# Side-chain swaps in a minibinder for a polyketide cyclase/dehydrase

The target, a polyketide cyclase/dehydrase from Solirubrobacterales: MARTTTHVDASPERVFEVLDDARTYEFWVVGSKEIRAVDADWPAVGSSFHHSVGIGPITIKDSTSVLEREPPRRLKLRARARPTGVAHVLFELTPSGNGAACEVAVTEVPVEGPPAWLHNPLQDKLIDARNVETLRRLRWLAERGV

The starting 81-residue minibinder: DEDKEHKKVLKELVKEFIKAVKKSNFSPKERKKLLKYLDIIKKKLDKNDGDSDTYEQVIVALEFMPEFGGEFEEVYEELEQ

Co-folded model of the target and the binder:
């Protein structure tokens, strides 16, 4: 299990607007490339979007589904963690600065996939490294939209 | 600063991956291939700052590596570009 946090100088509501917009994910989620399709009811619980993950022309198809949603505080997603794995990804937003800012936490738990040769601490470090940059990009998008 | 921190994080991850491959139960042929891929990543890091694009390329390459033992050779060919 990996948990990464950042401070965002935008309200929880503003950050949640970014989380609710499937088309932003290709710009802030590390490794995500093209948003190929979005369910008409995204981000309703049970809805999905479809995207590609990879480097340059080398991509695999991926989908991300909403498991739980409680705006503006909580969003839990089922997403591909790695080329052959699935994870639960939980976003938690805690208001700060009298609601003008928030603390964003992402917790990622692998739930499906082949056994990895990589032991859990190194796998967690890799997930953390990815999510540090993902949250930095999310922060940039949320703060620029204010 | 963020670029320097990115580069430091990636270099530490590559060192840990090299250790993990050397201690692994992979065959000698597979270990040699994985260490070759890690050398490609290391050279990419040596040639670049830790900018966001480089960070993403290295992270995704590392994520592909442990699961495939070289099945996605094209990933590493792109990285060398």
């Amino acid at each position: 299990m990996a948990r990464t946090t950042t401070h965002v100088d935008a309200s929880p509501e503003r950050v949640f607007e970014v989380l609710d917009d499937a088309r932003t994910y290709e710009f802030w989620v590390v490794g995500s490339k093209e948003i190929r399709a979005v369910d008409a009811d995204w981000p309703a619980v049970g809805s999905s979007f479809h995207h590609s993950v990879g480097i340059g022309p080398i991509t695999i198809k991926d989908s991300t589904s909403v498991l739980e949603r409680e705006p503006p505080r909580r969003l839990k997603l089922r997403a591909r963690a790695r080329p052959t794995g699935v994870a639960h990804v939980l976003f938690e937003l805690t208001p700060s600065g009298n609601g003008a800012a928030c603390e964003v936490a992402v917790t990622e738990v692998p739930v499906e996939g082949p056994p990895a040769w990589l032991h859990n601490p190194l796998q967690d470090k890799l997930i953390d490294a990815r999510n540090v940059e993902t949250l930095r990009r999310l922060r940039w998008l949320a703060e620029r939209g204010v | 600063d963020e670029d320097k921190e990115h580069k430091k994080v990636l270099k530490e991850l590559v060192k840990e991956f090299i250790k993990a491959v050397k201690k692994s139960n992979f065959s000698p042929k597979e270990r040699k291939k994985l260490l070759k891929y890690l050398d490609i990543i290391k050279k990419k890091l040596d040639k670049n700052d830790g900018d966001s694009d480089t960070y993403e390329q290295v992270i995704v390459a590392l994520e592909f590596m442990p699961e495939f033992g070289g099945e996605f050779e094209e990933v590493y060919e792109e990285l060398e570009q």

The site includes a helical stretch of the target carrying L122, L126, R130, E133, R136 and R137, a loop bearing W117, and a strand hairpin around I55 and I58. Binder helix 3 runs through the middle, with helix 1 along the target's helical stretch and helix 4 by the hairpin. Nothing here is measured: all structures and outcomes are computed predictions.

## Candidate 1

With binder swaps E2→S and E56→H, predicted affinity falls far below that of the starting design. In helix 1, S2 gives up a salt bridge to target R136. In helix 3, H56 still hydrogen-bonds to target R137, but loses the glutamate's salt bridge there and its bond to the backbone of G31. Removing acids opposite arginines probably costs this design, though the swaps can't be separated.

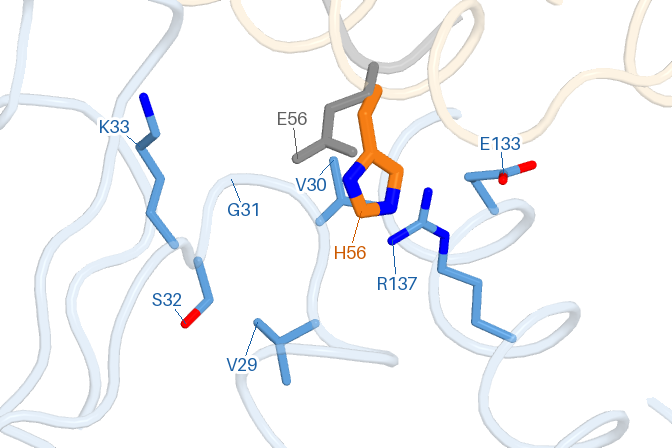
E56→H near target G31 and R137, with the old side chain gray, the new one orange and target residues blue. Throughout, dashed lines are the polar contacts of just the one model drawn; the text goes by what most predictions agree on, which may be fewer bonds.

## Candidate 2

H6→Y, Q57→F, V60→F and E74→A together score far below the start. The model cannot place this binder reliably, so its new contacts are unknown. Originally, H6 bonds to target E133 and E74 touches target I58, while Q57 and V60 lie against the hairpin at G54 and I55. A pair of phenyl rings may be too bulky there.

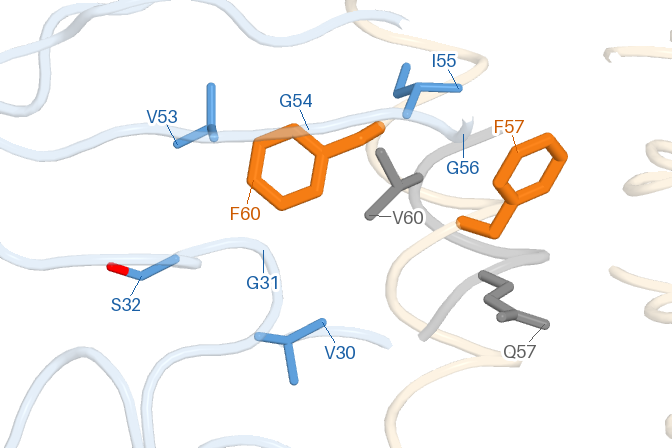
V60→F and Q57→F beside target V53, G54, I55 and G56.

## Candidate 3

A20→V with S52→L is much less likely to bind, by the model. Binder S52 hydrogen-bonds to target E133 and R137, and leucine, lacking a hydroxyl, keeps only the backbone bond to R137. V20 loses alanine's contact with target W117, and binder E2 loses its salt bridge. A greasy side chain plausibly fits poorly among the charges around position 52.

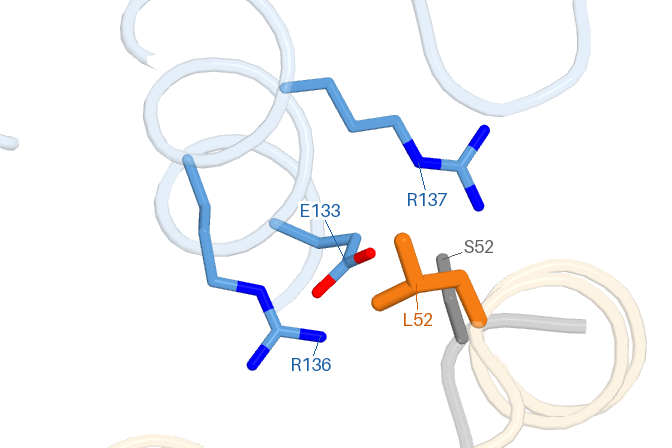
S52→L with target E133, R136 and R137.

## Candidate 4

The pair S24→E and E78→Y ranks better than the start and becomes the current lead. On helix 4, E78 meets only target P57, whereas tyrosine spreads across I55, G56, P57 and I58. A broad ring seems well suited to this nonpolar turn. In a binder loop, E24 rests against target W117, which serine only grazes, and hydrogen-bonds to H119. Either swap could supply the gain.

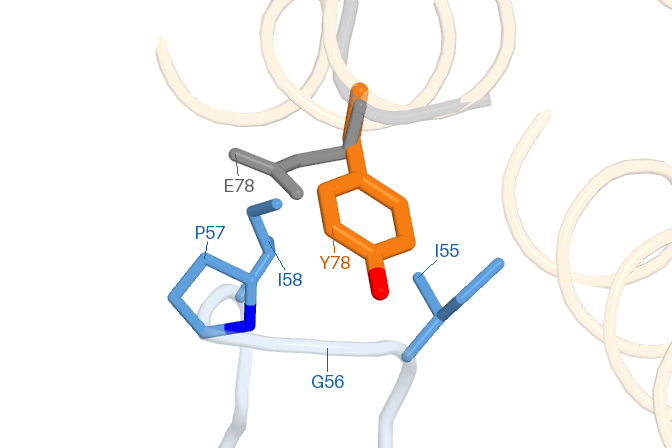
E78→Y at target I55, G56, P57 and I58.

## Candidate 5

E16→W plus F72→L is predicted to weaken binding sharply, and no dependable binding mode emerges. In the current lead, helix 1's E16 touches target L122 and pairs with K125, a salt bridge tryptophan cannot make. Loop residue F72 only brushes target I60, so any cost of shrinking it might lie within the binder's own fold.

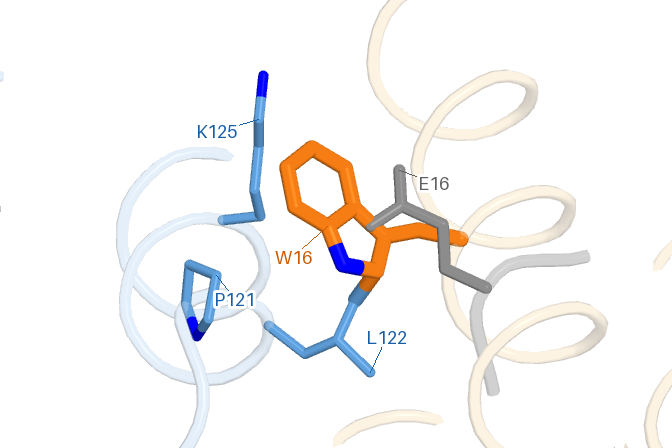
E16→W near target P121, L122 and K125.

## Candidate 6

Combining F26→W and I59→E ranks far worse than the current lead, again without a trustworthy placement. Binder I59 sits against target L126, A129 and R130 in the middle of the interface, where burying a carboxylate could be expensive despite the nearby arginine. F26 leans on target W117, and a larger ring may not fit there.

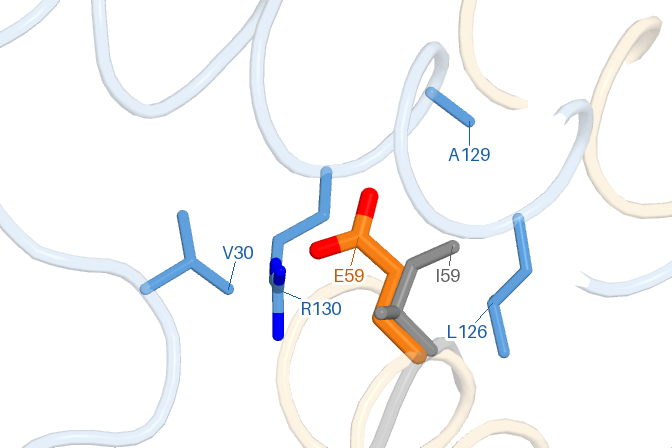
I59→E among target V30, L126, A129 and R130.

## Candidate 7

Predicted affinity falls with E24→A and E63→M. Methionine preserves helix 3's contact with target L126 and R130, but cannot form the salt bridge to R130. A24 stays on target W117 and drops the hydrogen bond to H119. Binder Y55 also leaves target A129, and D3 replaces E2 as the partner of target R136. The lost polar bonds are reasonable suspects.

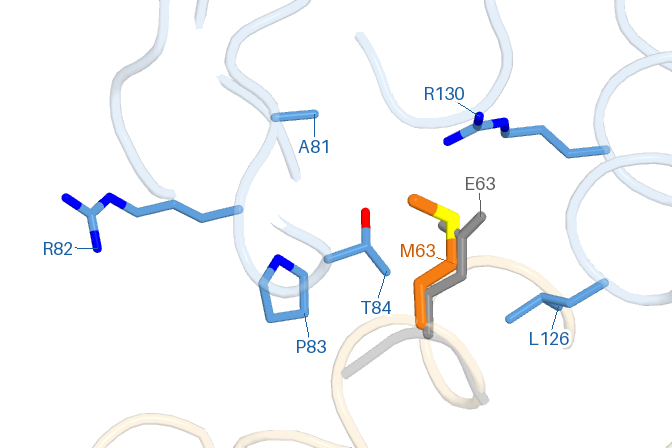
E63→M with target P83, L126 and R130.

## Candidate 8

F64→I with Y78→F scores below the current lead. The ring of binder F64 reaches target G54, I60 and P83, while the shorter isoleucine meets only P83 and T84. F78 still covers the turn but loses target I58. Both swaps thin the coverage of the hairpin, which may explain the result, although binder Y55 and I59 also shed contacts.

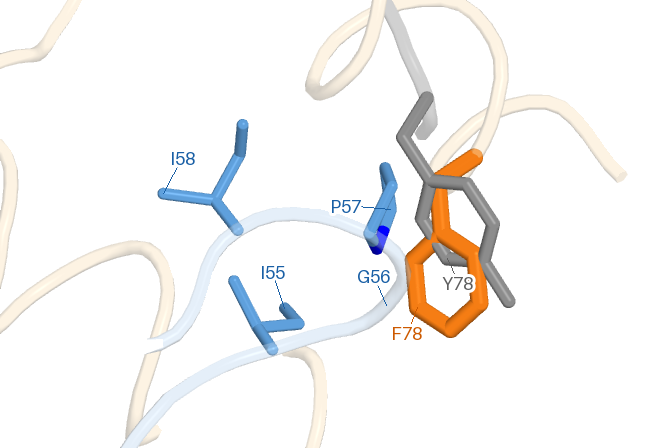
Y78→F over target I55, G56, P57 and I58.

## Candidate 9

Taken together, H6→F, Y55→F, P66→V and E67→K are predicted to strengthen binding, and all carry into the current lead. F6 trades a hydrogen bond to target E133 for a broader contact with A129, V132 and E133. F55, without its hydroxyl, loses the bond to target A129's backbone and makes only glancing contact.

At the end of helix 3, V66 keeps target P115 and exchanges W117 for P83 and L118. K67 gives up hydrogen bonds to target T84, instead lying along I60 and P83 and bonding to R82's backbone. Binder D3 also gains a salt bridge to target R136. Better nonpolar fit at 6 and 66 is plausible, but no swap is isolated.

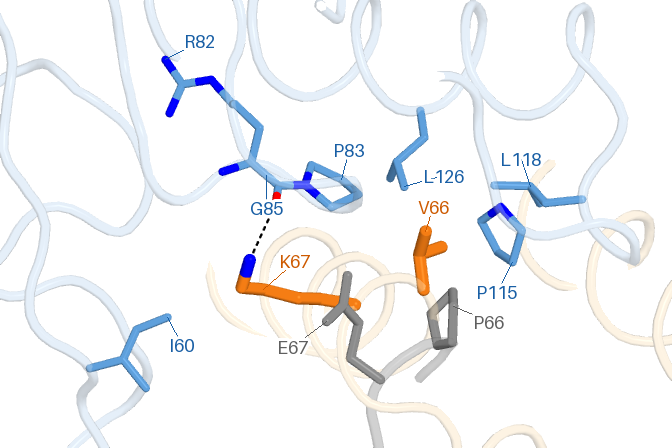
E67→K and P66→V near target I60, R82, P83, P115 and L118.

## Candidate 10

L10→M and L79→I leave predicted affinity about level, and the current lead stays. Binder position 10 only skims target A129 with either side chain, and position 79 touches target I55 either way. These peripheral spots appear to tolerate similar hydrophobic residues.

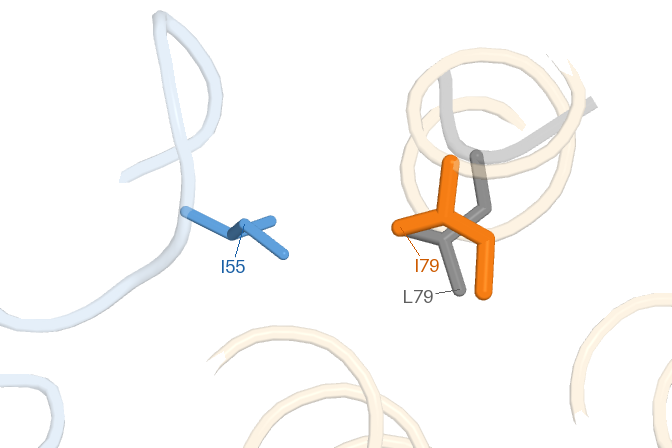
L79→I beside target I55.

## Candidate 11

V14→I with K67→E ranks about the same as the current lead and is not kept. Binder position 14 has no consistent target contact before or after. E67 replaces lysine's contacts with a salt bridge to target R82 and a hydrogen bond to T84. Either charge seems to find partners on this loop, suggesting that K67 is not the main source of candidate 9's gain.

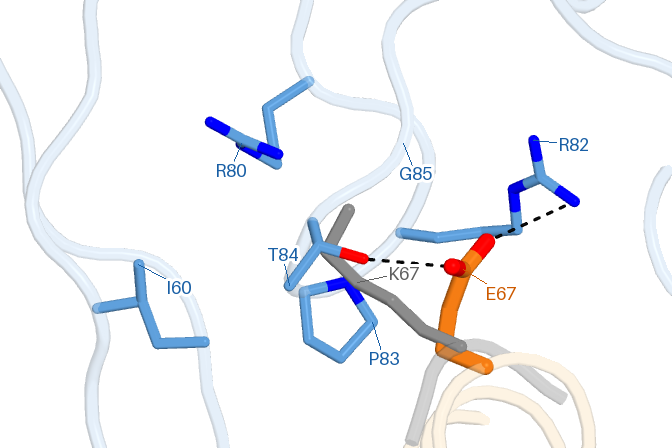
K67→E near target I60, R82, P83 and T84.

## Candidate 12

F6→Y together with E56→L is less likely to bind, by the model. Y6 keeps the ring's contacts and adds a hydrogen bond to target A129's backbone. L56 retains only target V30, losing the salt bridges to K33 and R137 and the bond to G31. Binder S52 also loses its backbone bond to R137. As in candidate 1, the missing acid looks the likelier cause.

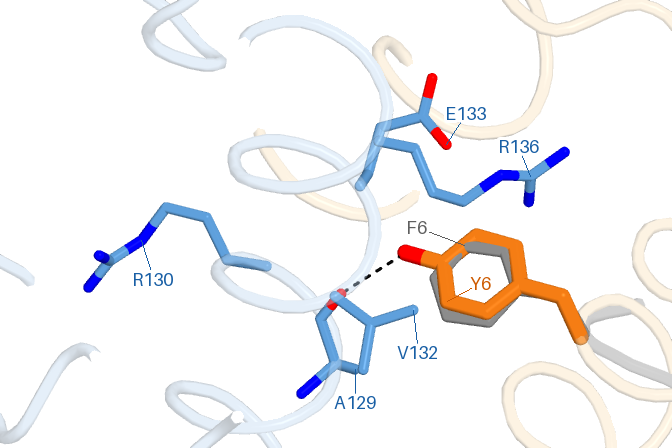
F6→Y against target A129, V132 and E133.

## Candidate 13

The set E2→H, E56→Y, L62→S and E63→D scores far below the current lead, and the binder docks differently. Salt bridges to target K33, R130, R136 and R137 disappear from the swapped positions. H2 now meets target W140, Y56 shifts toward L126 and R130, and D63 bonds to Q123. S62 loses leucine's hold on target L126. Removing these anchors together probably permits the shift.

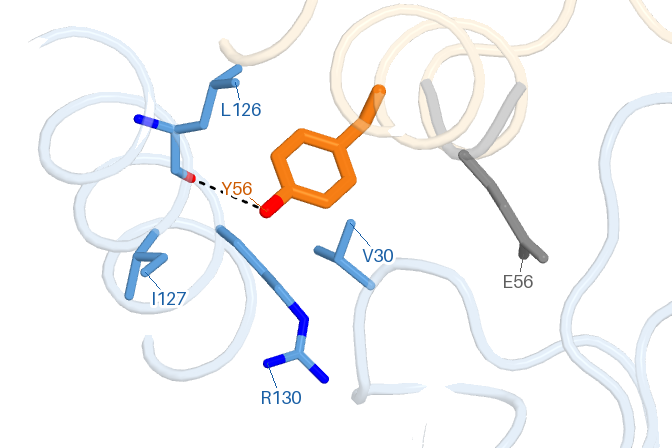
E56→Y with target V30, L126, I127 and R130, the old binder overlaid on the new pose.

## Candidate 14

Predicted affinity rises with D3→N and E24→A, and this becomes the current lead. In helix 1, N3 makes a hydrogen bond to target R136 in place of a salt bridge. A24 keeps the contact with target W117, and the glutamate it replaces has already lost its bond to H119. The contacts don't explain the gain. Seeing A24 here does point toward E63→M as the problem in candidate 7, though the backgrounds differ.

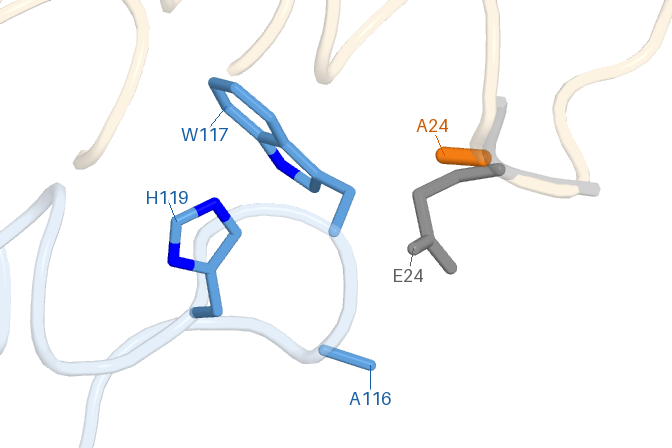
E24→A near target A116, W117 and H119.

## Candidate 15

V60→I, K67→I, E74→I and V75→L rank worse than the current lead. The binder's new I60 reaches target V30 and G31, and both I74 and L75 extend their hairpin contacts. However, I67 loses target I60 and the bond to R82's backbone, while binder Y78 loses target I58 and L79 loses I55. The added hydrophobic side chains may simply displace neighbors that already fit.

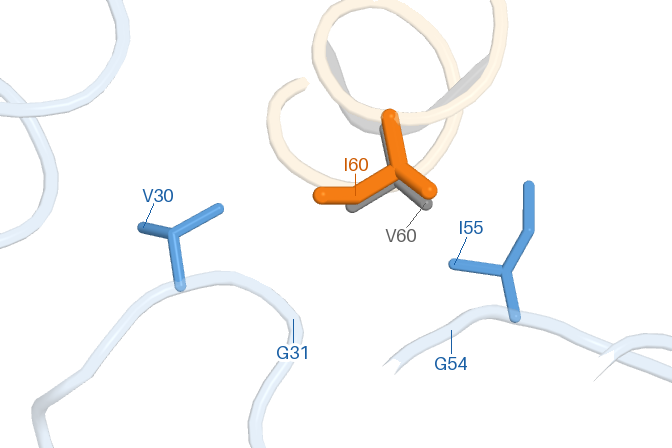
V60→I beside target V30, G31, G54 and I55.

## Candidate 16

F26→L with E63→N is predicted to weaken binding. L26 still touches target W117, but the shorter, neutral N63 loses target P83 and the salt bridge to R130, and hardly reaches L126. That loss is the likelier explanation, consistent with the other replacements of binder E63.

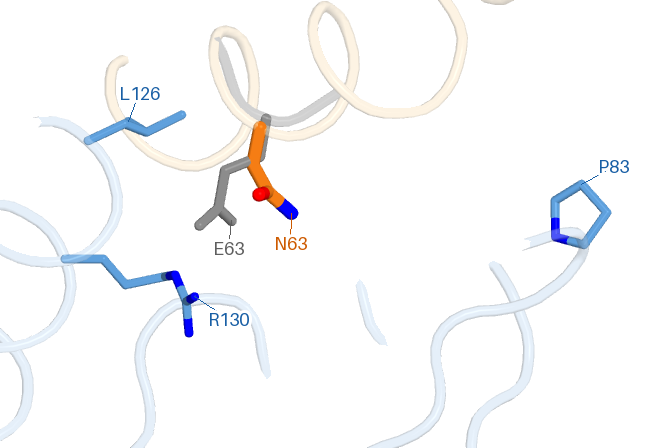
E63→N with target P83, L126 and R130.

## The resulting design and what the target wants

Candidate 14 is the best overall, ranking far above the start with a confidently modelled interface. It carries D3→N, H6→F, S24→A, Y55→F, P66→V, E67→K and E78→Y.

Its sequence: DENKEFKKVLKELVKEFIKAVKKANFSPKERKKLLKYLDIIKKKLDKNDGDSDTFEQVIVALEFMVKFGGEFEEVYEYLEQ

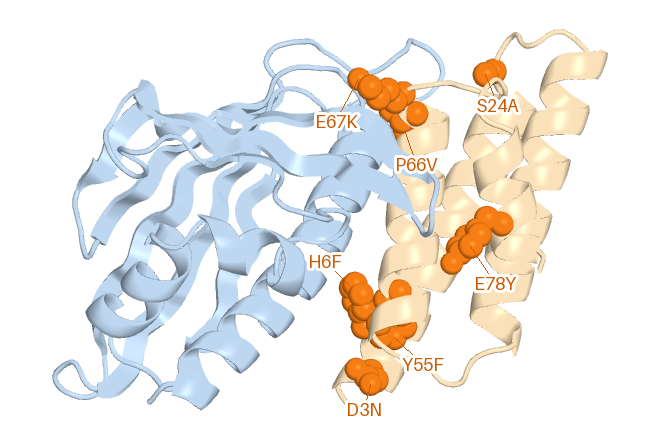
The whole final complex, with the target pale blue, the binder pale orange and side chains that differ from the start as orange spheres.

The predictions favor acids facing the target's basic residues. Binder E56, paired with K33 and R137, and E63, paired with R130, have the best support, since every candidate replacing either ranks worse, always alongside other swaps. E2 opposite target R136 and R139, E16 opposite K125, and the small polar S52 between E133 and R137 also look worth keeping.

Around these, the model favors nonpolar side chains of matching size: an aromatic ring at binder position 6 over target A129 and V132, tyrosine at 78 and phenylalanine at 64 on the hairpin, and valine at 66 by P115 and L118. Binder I59 and L62 sit at the center, and F17, V21, A24 and F26 surround target W117.

Position 67 appears to accept lysine or glutamate, and 10, 14 and 79 tolerate conservative swaps. The predictions discourage neutralizing the anchoring acids, burying a charge at 59, putting leucine at 52, and adding bulk at 57 and 60, where the binder already lies close against the hairpin.